User: The target is a redoxin domain-containing protein from Roseibium sp.

Target sequence: MTSLAPPTAQLTPLTVARAVPELSLVSMTPGYSTDILANSNGLLLHFWATWCPPCLRELPLLLAGCRAAGFSHAAVSLDKTSDVVERYIDGMGVPASNIFLQEGTLETDGLLMGGILPATLVVDRAGNVRARGIGEIEWRSLERWSLVAKWVR

Starting minibinder sequence: RRRRRRRRRRRRALRRALGFEEHLMYLQFLLRQLIKKMERLAESRRGGNPAEVEEYEEEVRELMNMIQSSIHHFLRAMEEEEAERRRRRRRRQ

The predicted pose of the binder on its target:
Amino acid sequence: MTSLAPPTAQLTPLTVARAVPELSLVSMTPGYSTDILANSNGLLLHFWATWCPPCLRELPLLLAGCRAAGFSHAAVSLDKTSDVVERYIDGMGVPASNIFLQEGTLETDGLLMGGILPATLVVDRAGNVRARGIGEIEWRSLERWSLVAKWVR
Amino acid sequence: RRRRRRRRRRRRALRRALGFEEHLMYLQFLLRQLIKKMERLAESRRGGNPAEVEEYEEEVRELMNMIQSSIHHFLRAMEEEEAERRRRRRRRQ
């Protein structure tokens, strides 16, 4: 019985640092920058959608952990329109400033494992992807955040 | 400007939207991904690169675990909702 157990996906370190995938972002907050790497003290880059229940479960926890640890957070929605995203983020208590919409097709082969959601990339201060997670992660775990802290340095 | 009534309505819609329809959409998405991965695995097996085959096999296994988890979450939520409805009806009688 695994449906009530804690999330079991893991953050897997990359043996070779990889660039952040090319994104075409629209901020859910008008006028905000889409340069998610510019002020990074370490970035958790999260891919999600409103029709993805495990994404919705982990998104607020991921934001809370990033705020507590002092890391940047960017949540990139693969939904088709901003209207549907706005409805969901208000209900989750996640500020729109961390939420983006990917316009058009996202290249997902390789690093994003074909676009399976949820997906999380741990991006270090130099803008390199150091680890990734595919599937729902237990963001309440201090062990997970200790790993993130090691990688974003 | 903050509007409590708008936030309350959105929270109710979110709870309803997270029910059966969202779970079915997500499951459908995962099944489409599984089909794609199985096609890639079949192609990789014909090519004979053992490391590539092993990588796709791991991805298929992980995706199947995600599908199983999604189904279990959905079924558990249905069972809990049904049990709560029964409790409400019995208390009213």

Model: All structures and binding effects here come from a computer model rather than from measurements.

User: The first variant has the binder swaps Met25→Leu and Leu30→Arg, both in helix 1. Met25 rests against the target's Trp51, and Leu30 grazes its Ile116. What happens?

Model: The modelled interface deteriorates sharply, and the binder has no reliable placement. Leucine may fit the tryptophan less well than flexible methionine, or arginine may bring charge into a nonpolar spot. The starting design remains the running best.

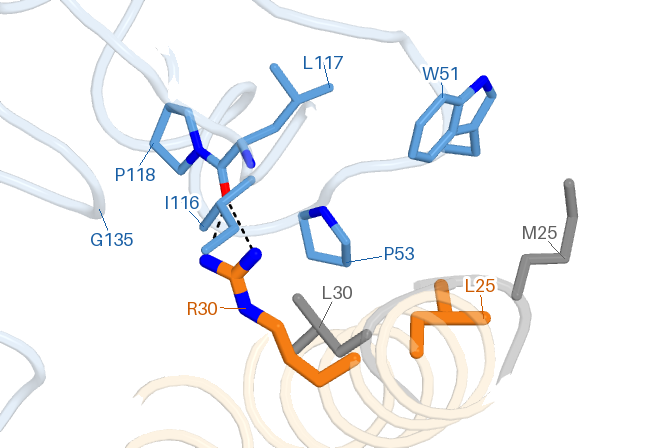
Met25→Leu and Leu30→Arg, with old side chains in gray, new ones in orange and target residues, including Trp51 and Ile116, in blue. In every panel, a dashed line is a polar contact in that particular model; the text follows the consensus of the predictions, so the two can differ.

User: What about Arg10→Gly with Leu63→His? Arg10 in helix 1 forms a salt bridge with target Asp90, and Leu63 in helix 2 touches target Ile116.

Model: This variant is expected to be a weaker binder and is dropped. Its position on the target is uncertain. Glycine cannot form the salt bridge and tends to loosen helices, while histidine is a more polar partner for isoleucine, so either could be responsible.

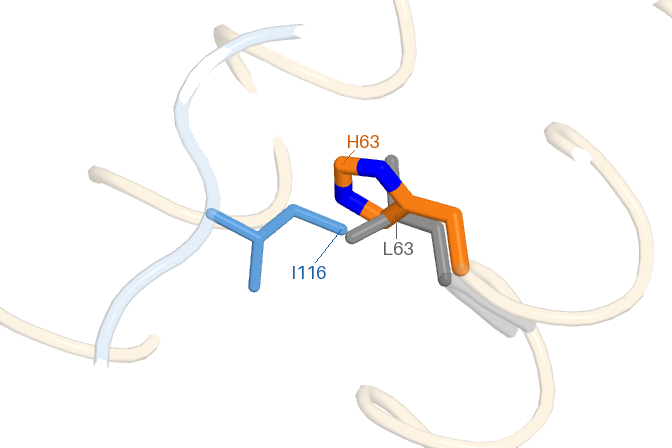
Leu63→His beside the target's Ile116.

User: And Leu30→Val with Leu63→Trp? Both leucines meet target Ile116, Leu30 only lightly.

Model: The pair is predicted to impair binding severely, so the starting design stays. No dependable bound arrangement emerges. Tryptophan may be too bulky here, though valine is also a poorer helix former than leucine.

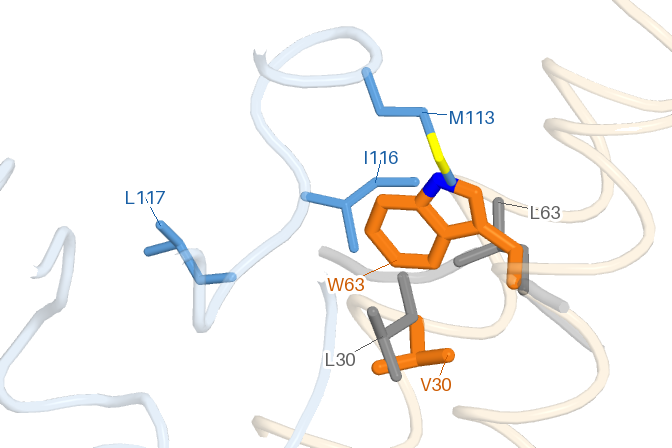
Leu63→Trp and Leu30→Val laid onto the earlier design's pose, near target Met113, Ile116 and Leu117.

User: His72 in helix 2 has no steady contact with the target. What does His72→Arg do?

Model: It is predicted to improve binding, and this variant becomes the running best. Arg72 lies against the target's Thr2. Binder Leu75 also gains contact with Thr2, binder Arg76 hydrogen-bonds to that threonine's backbone, and binder Leu18 meets target Tyr88. The longer side chain probably helps helix 2 engage the target's N-terminal loop.

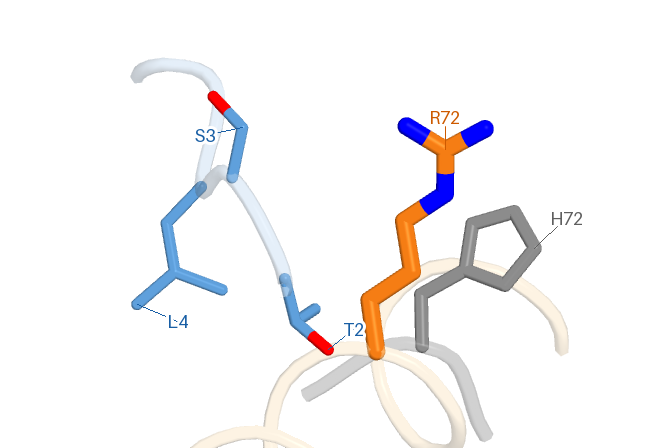
His72→Arg with target Thr2, Ser3 and Leu4.

User: With Arg72 in place, how do Arg11→Asn and Tyr26→Leu fare in helix 1? Arg11 touches target Gly91. Tyr26 sits among the target's Trp51, Cys52, Pro53, Pro54 and Leu117, and hydrogen-bonds to the Leu117 backbone.

Model: A much weaker binder is expected, and neither swap is kept. The variant cannot be placed with confidence. Leucine lacks both the ring that fills this site and the hydroxyl that bonds to it, making that swap the likelier cause, although it is not tested alone.

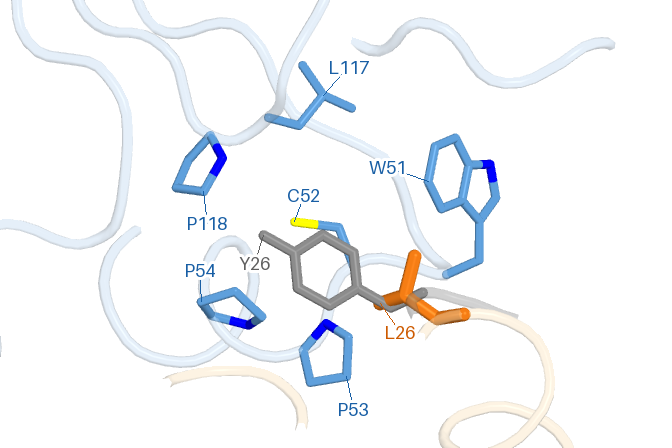
Tyr26→Leu laid onto the earlier design's pose, among target Trp51, Cys52, Pro53, Pro54 and Leu117.

User: Arg40 in helix 1 makes a salt bridge with target Asp109. What comes of Arg40→Lys?

Model: Predicted binding is essentially unchanged, so the running best keeps arginine. Lysine forms the same salt bridge, and binder Arg76 picks up target Met1. Either positive side chain appears to serve.

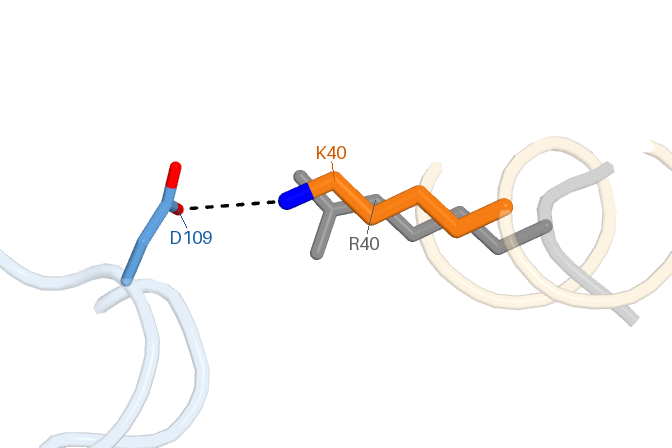
Arg40→Lys next to the target's Asp109.

User: How about Gln33→Asp in helix 1 with Met66→Phe in helix 2? Both original residues contact target Ile116, and Met66 also reaches target Gly135.

Model: The modelled interface deteriorates greatly, and the pair is discarded. With no trustworthy pose, the cause is open: aspartate may put a charge beside the hydrophobic isoleucine, or rigid phenylalanine may not fit where methionine can bend.

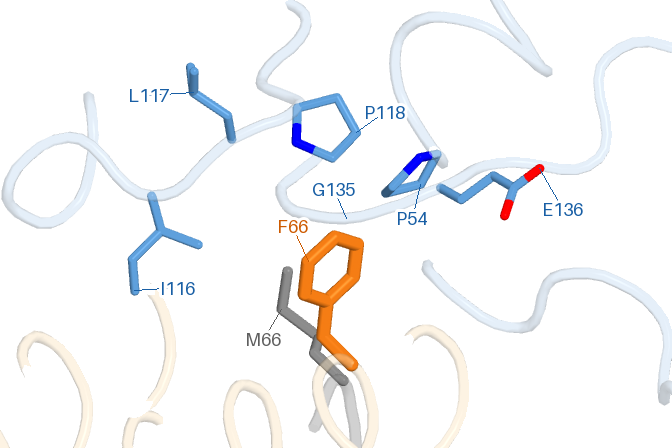
Met66→Phe laid onto the earlier design's pose, near target Ile116, Pro118 and Gly135.

User: Glu22 in helix 1 leans on target Trp51 and hydrogen-bonds to target Tyr88. What does Glu22→Tyr give?

Model: It is expected to bind about as well as the running best and is not adopted. Tyrosine lies against the target's Thr50 and Trp51 but lacks the hydrogen bond. Binder Leu18 and Arg76 also lose their packing against target Tyr88 and Thr2, respectively. Gains and losses may cancel.

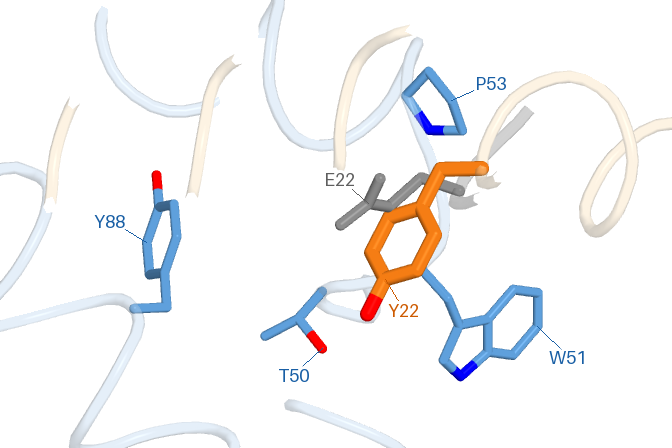
Glu22→Tyr with target Thr50, Trp51 and Tyr88.

User: What about Lys37→Asn with Leu75→Met? Lys37 in helix 1 brushes the target's Met113 and Ile116, while Leu75 in helix 2 rests on its Thr2.

Model: Together they are predicted to impair binding, so both are left behind. Asn37 keeps the faint contacts, but Met75 has no lasting one. Binder Arg76 stops packing against Thr2, and binder Glu79 loses its hydrogen bonds to that residue. This suggests a loosened hold on the target's N-terminus, though neither swap is isolated.

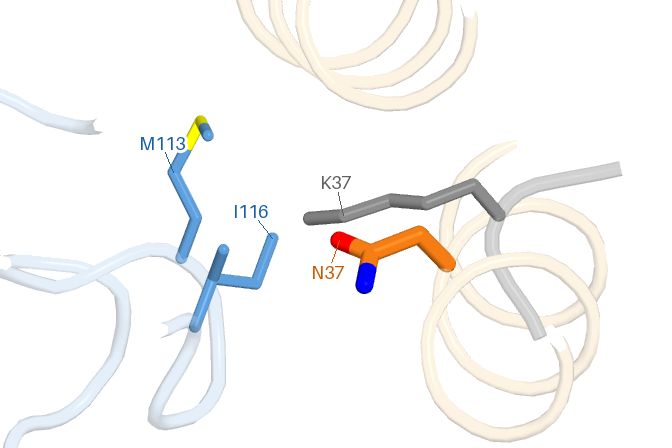
Lys37→Asn near target Met113 and Ile116.

User: His73 in helix 2 touches the target's Leu4 and Arg57, hydrogen-bonding to the latter. How does His73→Gln do?

Model: The variant is expected to be a weaker binder, and histidine stays. Glutamine retains the Leu4 contact and the hydrogen bond but no longer packs against Arg57, so the flat ring probably matters. Binder Phe29 gains target Leu117, but the target's Tyr88 loses binder Leu18, and its Thr2 loses binder Leu75 and the backbone bond from Arg76.

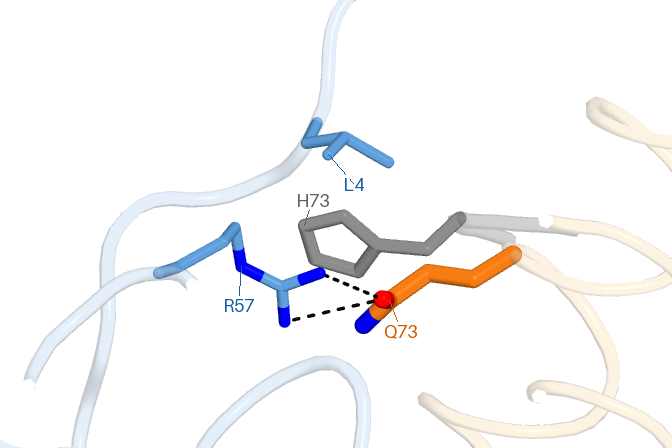
His73→Gln with the target's Leu4 and Arg57.

User: And Arg11→Tyr, where the binder's arginine touches target Gly91?

Model: The modelled interface is about as good as before, leaving the running best as it is. Tyrosine spreads over the target's Tyr88, Gly91 and Met92, and binder Arg7 settles against target Asp90. Extra contact in this area seems to add little.

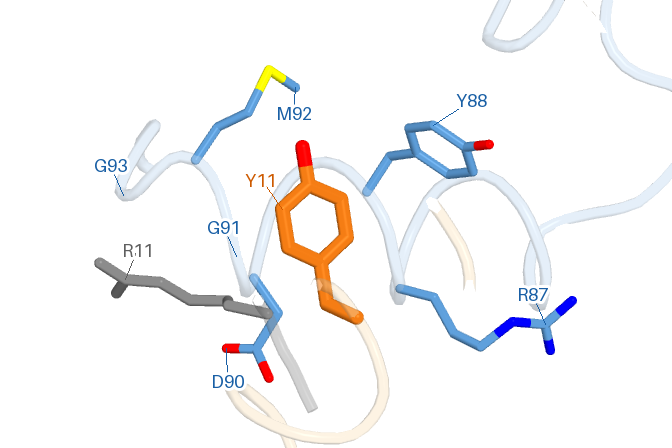
Arg11→Tyr near target Tyr88, Gly91 and Met92.

User: Phe29 in helix 1 contacts both Trp51 and Ile116 on the target. What follows from Phe29→Ser?

Model: This swap alone is predicted to impair binding drastically and is rejected. No convincing complex is found. Small, polar serine presumably leaves a gap where the ring bridges two hydrophobic side chains.

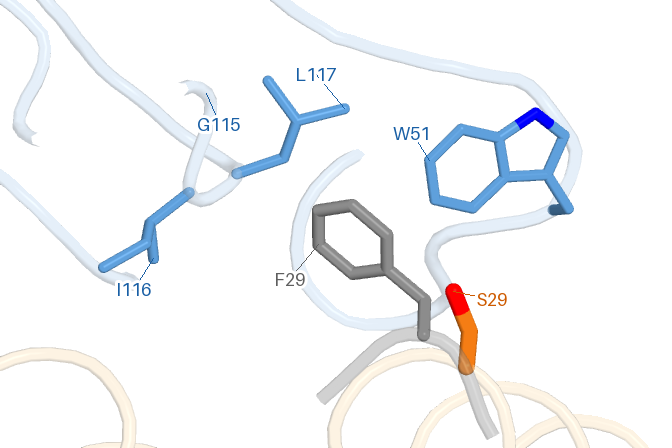
Phe29→Ser with target Trp51, Ile116 and Leu117.

User: What about Glu22→His with Glu59→Phe? Glu22 meets the target's Trp51 and Tyr88, and Glu59 in helix 2 lies against its Met113.

Model: The modelled interface improves, and both swaps join the running best. His22 packs against Trp51 and Tyr88 and hydrogen-bonds to the backbone of target Thr50. Phe59 covers Met113 and reaches target Ile134. Elsewhere, binder Gln33 bonds to the backbone of target Gly114 and binder Arg76 gains target Met1, while binder Leu18 leaves Tyr88. Histidine may help by combining a ring with hydrogen bonding, and phenylalanine by matching a nonpolar patch, but their shares cannot be separated.

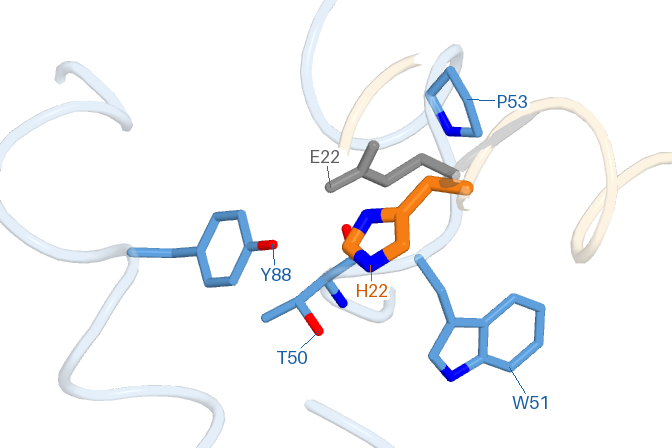
Glu22→His beside target Thr50, Trp51 and Tyr88.

User: How do Phe59→Val and Met78→Ile fare in helix 2? Phe59 touches target Met113 and Ile134, while Met78 has no regular partner on the target.

Model: A stronger binder is expected, making this the new running best. Val59 keeps only Met113, and Ile78 has no steady target contact either. The contacts do not explain the gain.

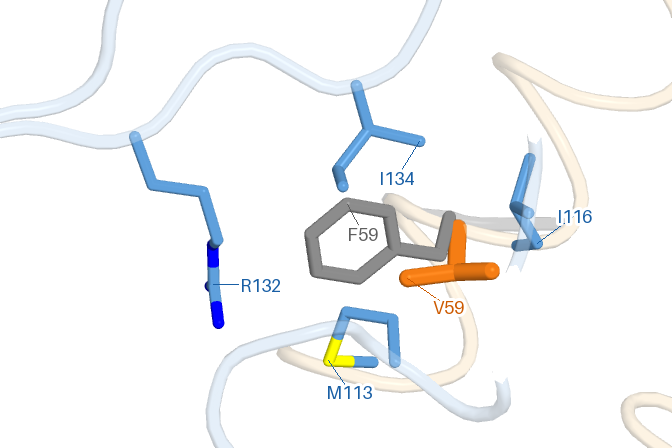
Phe59→Val near the target's Met113 and Ile134.

User: And Val59→Phe with Leu63→Ala? Val59 rests on target Met113, and Leu63 on target Ile116.

Model: These are predicted to impair binding and are not carried forward. Phe59 touches just Met113, while Ala63 loses Ile116. Alanine is probably too short, but the return to phenylalanine could contribute too.

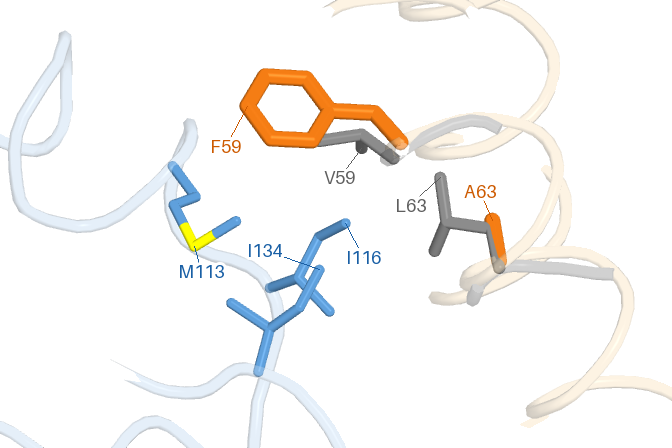
Val59→Phe and Leu63→Ala with target Met113, Ile116 and Ile134.

User: Which design is best overall?

Model: It is the one carrying Glu22→His, Glu59→Val, His72→Arg and Met78→Ile. It is expected to be a much stronger binder than the start, and its interface is predicted with confidence.

Final sequence: RRRRRRRRRRRRALRRALGFEHHLMYLQFLLRQLIKKMERLAESRRGGNPAEVEEYEEVVRELMNMIQSSIRHFLRAIEEEEAERRRRRRRRQ

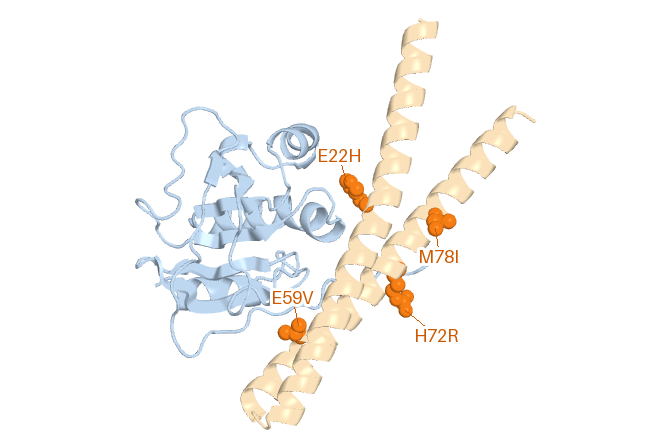
The whole final complex, with the target pale blue, the binder pale orange and side chains that differ from the start as orange spheres.

User: What does this target want from a binder?

Model: The predictions favor hydrophobic cover over the target's Trp51 to Pro54 stretch and its Ile116 loop. The binder supplies aromatic Tyr26 and Phe29, supported by Met25, Leu63 and Met66. Among these, only Phe29 is tested alone.

Around that core, they favor binder side chains that both pack and hydrogen-bond: His22 by target Thr50 and Tyr88, Gln33 by target Gly114 and Ile116, and His73 against target Arg57. A long arginine at binder position 72, alongside Leu75, Arg76 and Glu79, engages the target's N-terminus. Valine at binder position 59 suffices against target Met113.

On the binder, the predictions argue against serine at 29 and glutamine at 73. Less certainly, since the swaps come in pairs, they discourage removing the Tyr26 ring, adding charge at 30 or 33, or replacing Met25, Leu63, Met66 or Leu75 with side chains of a different shape.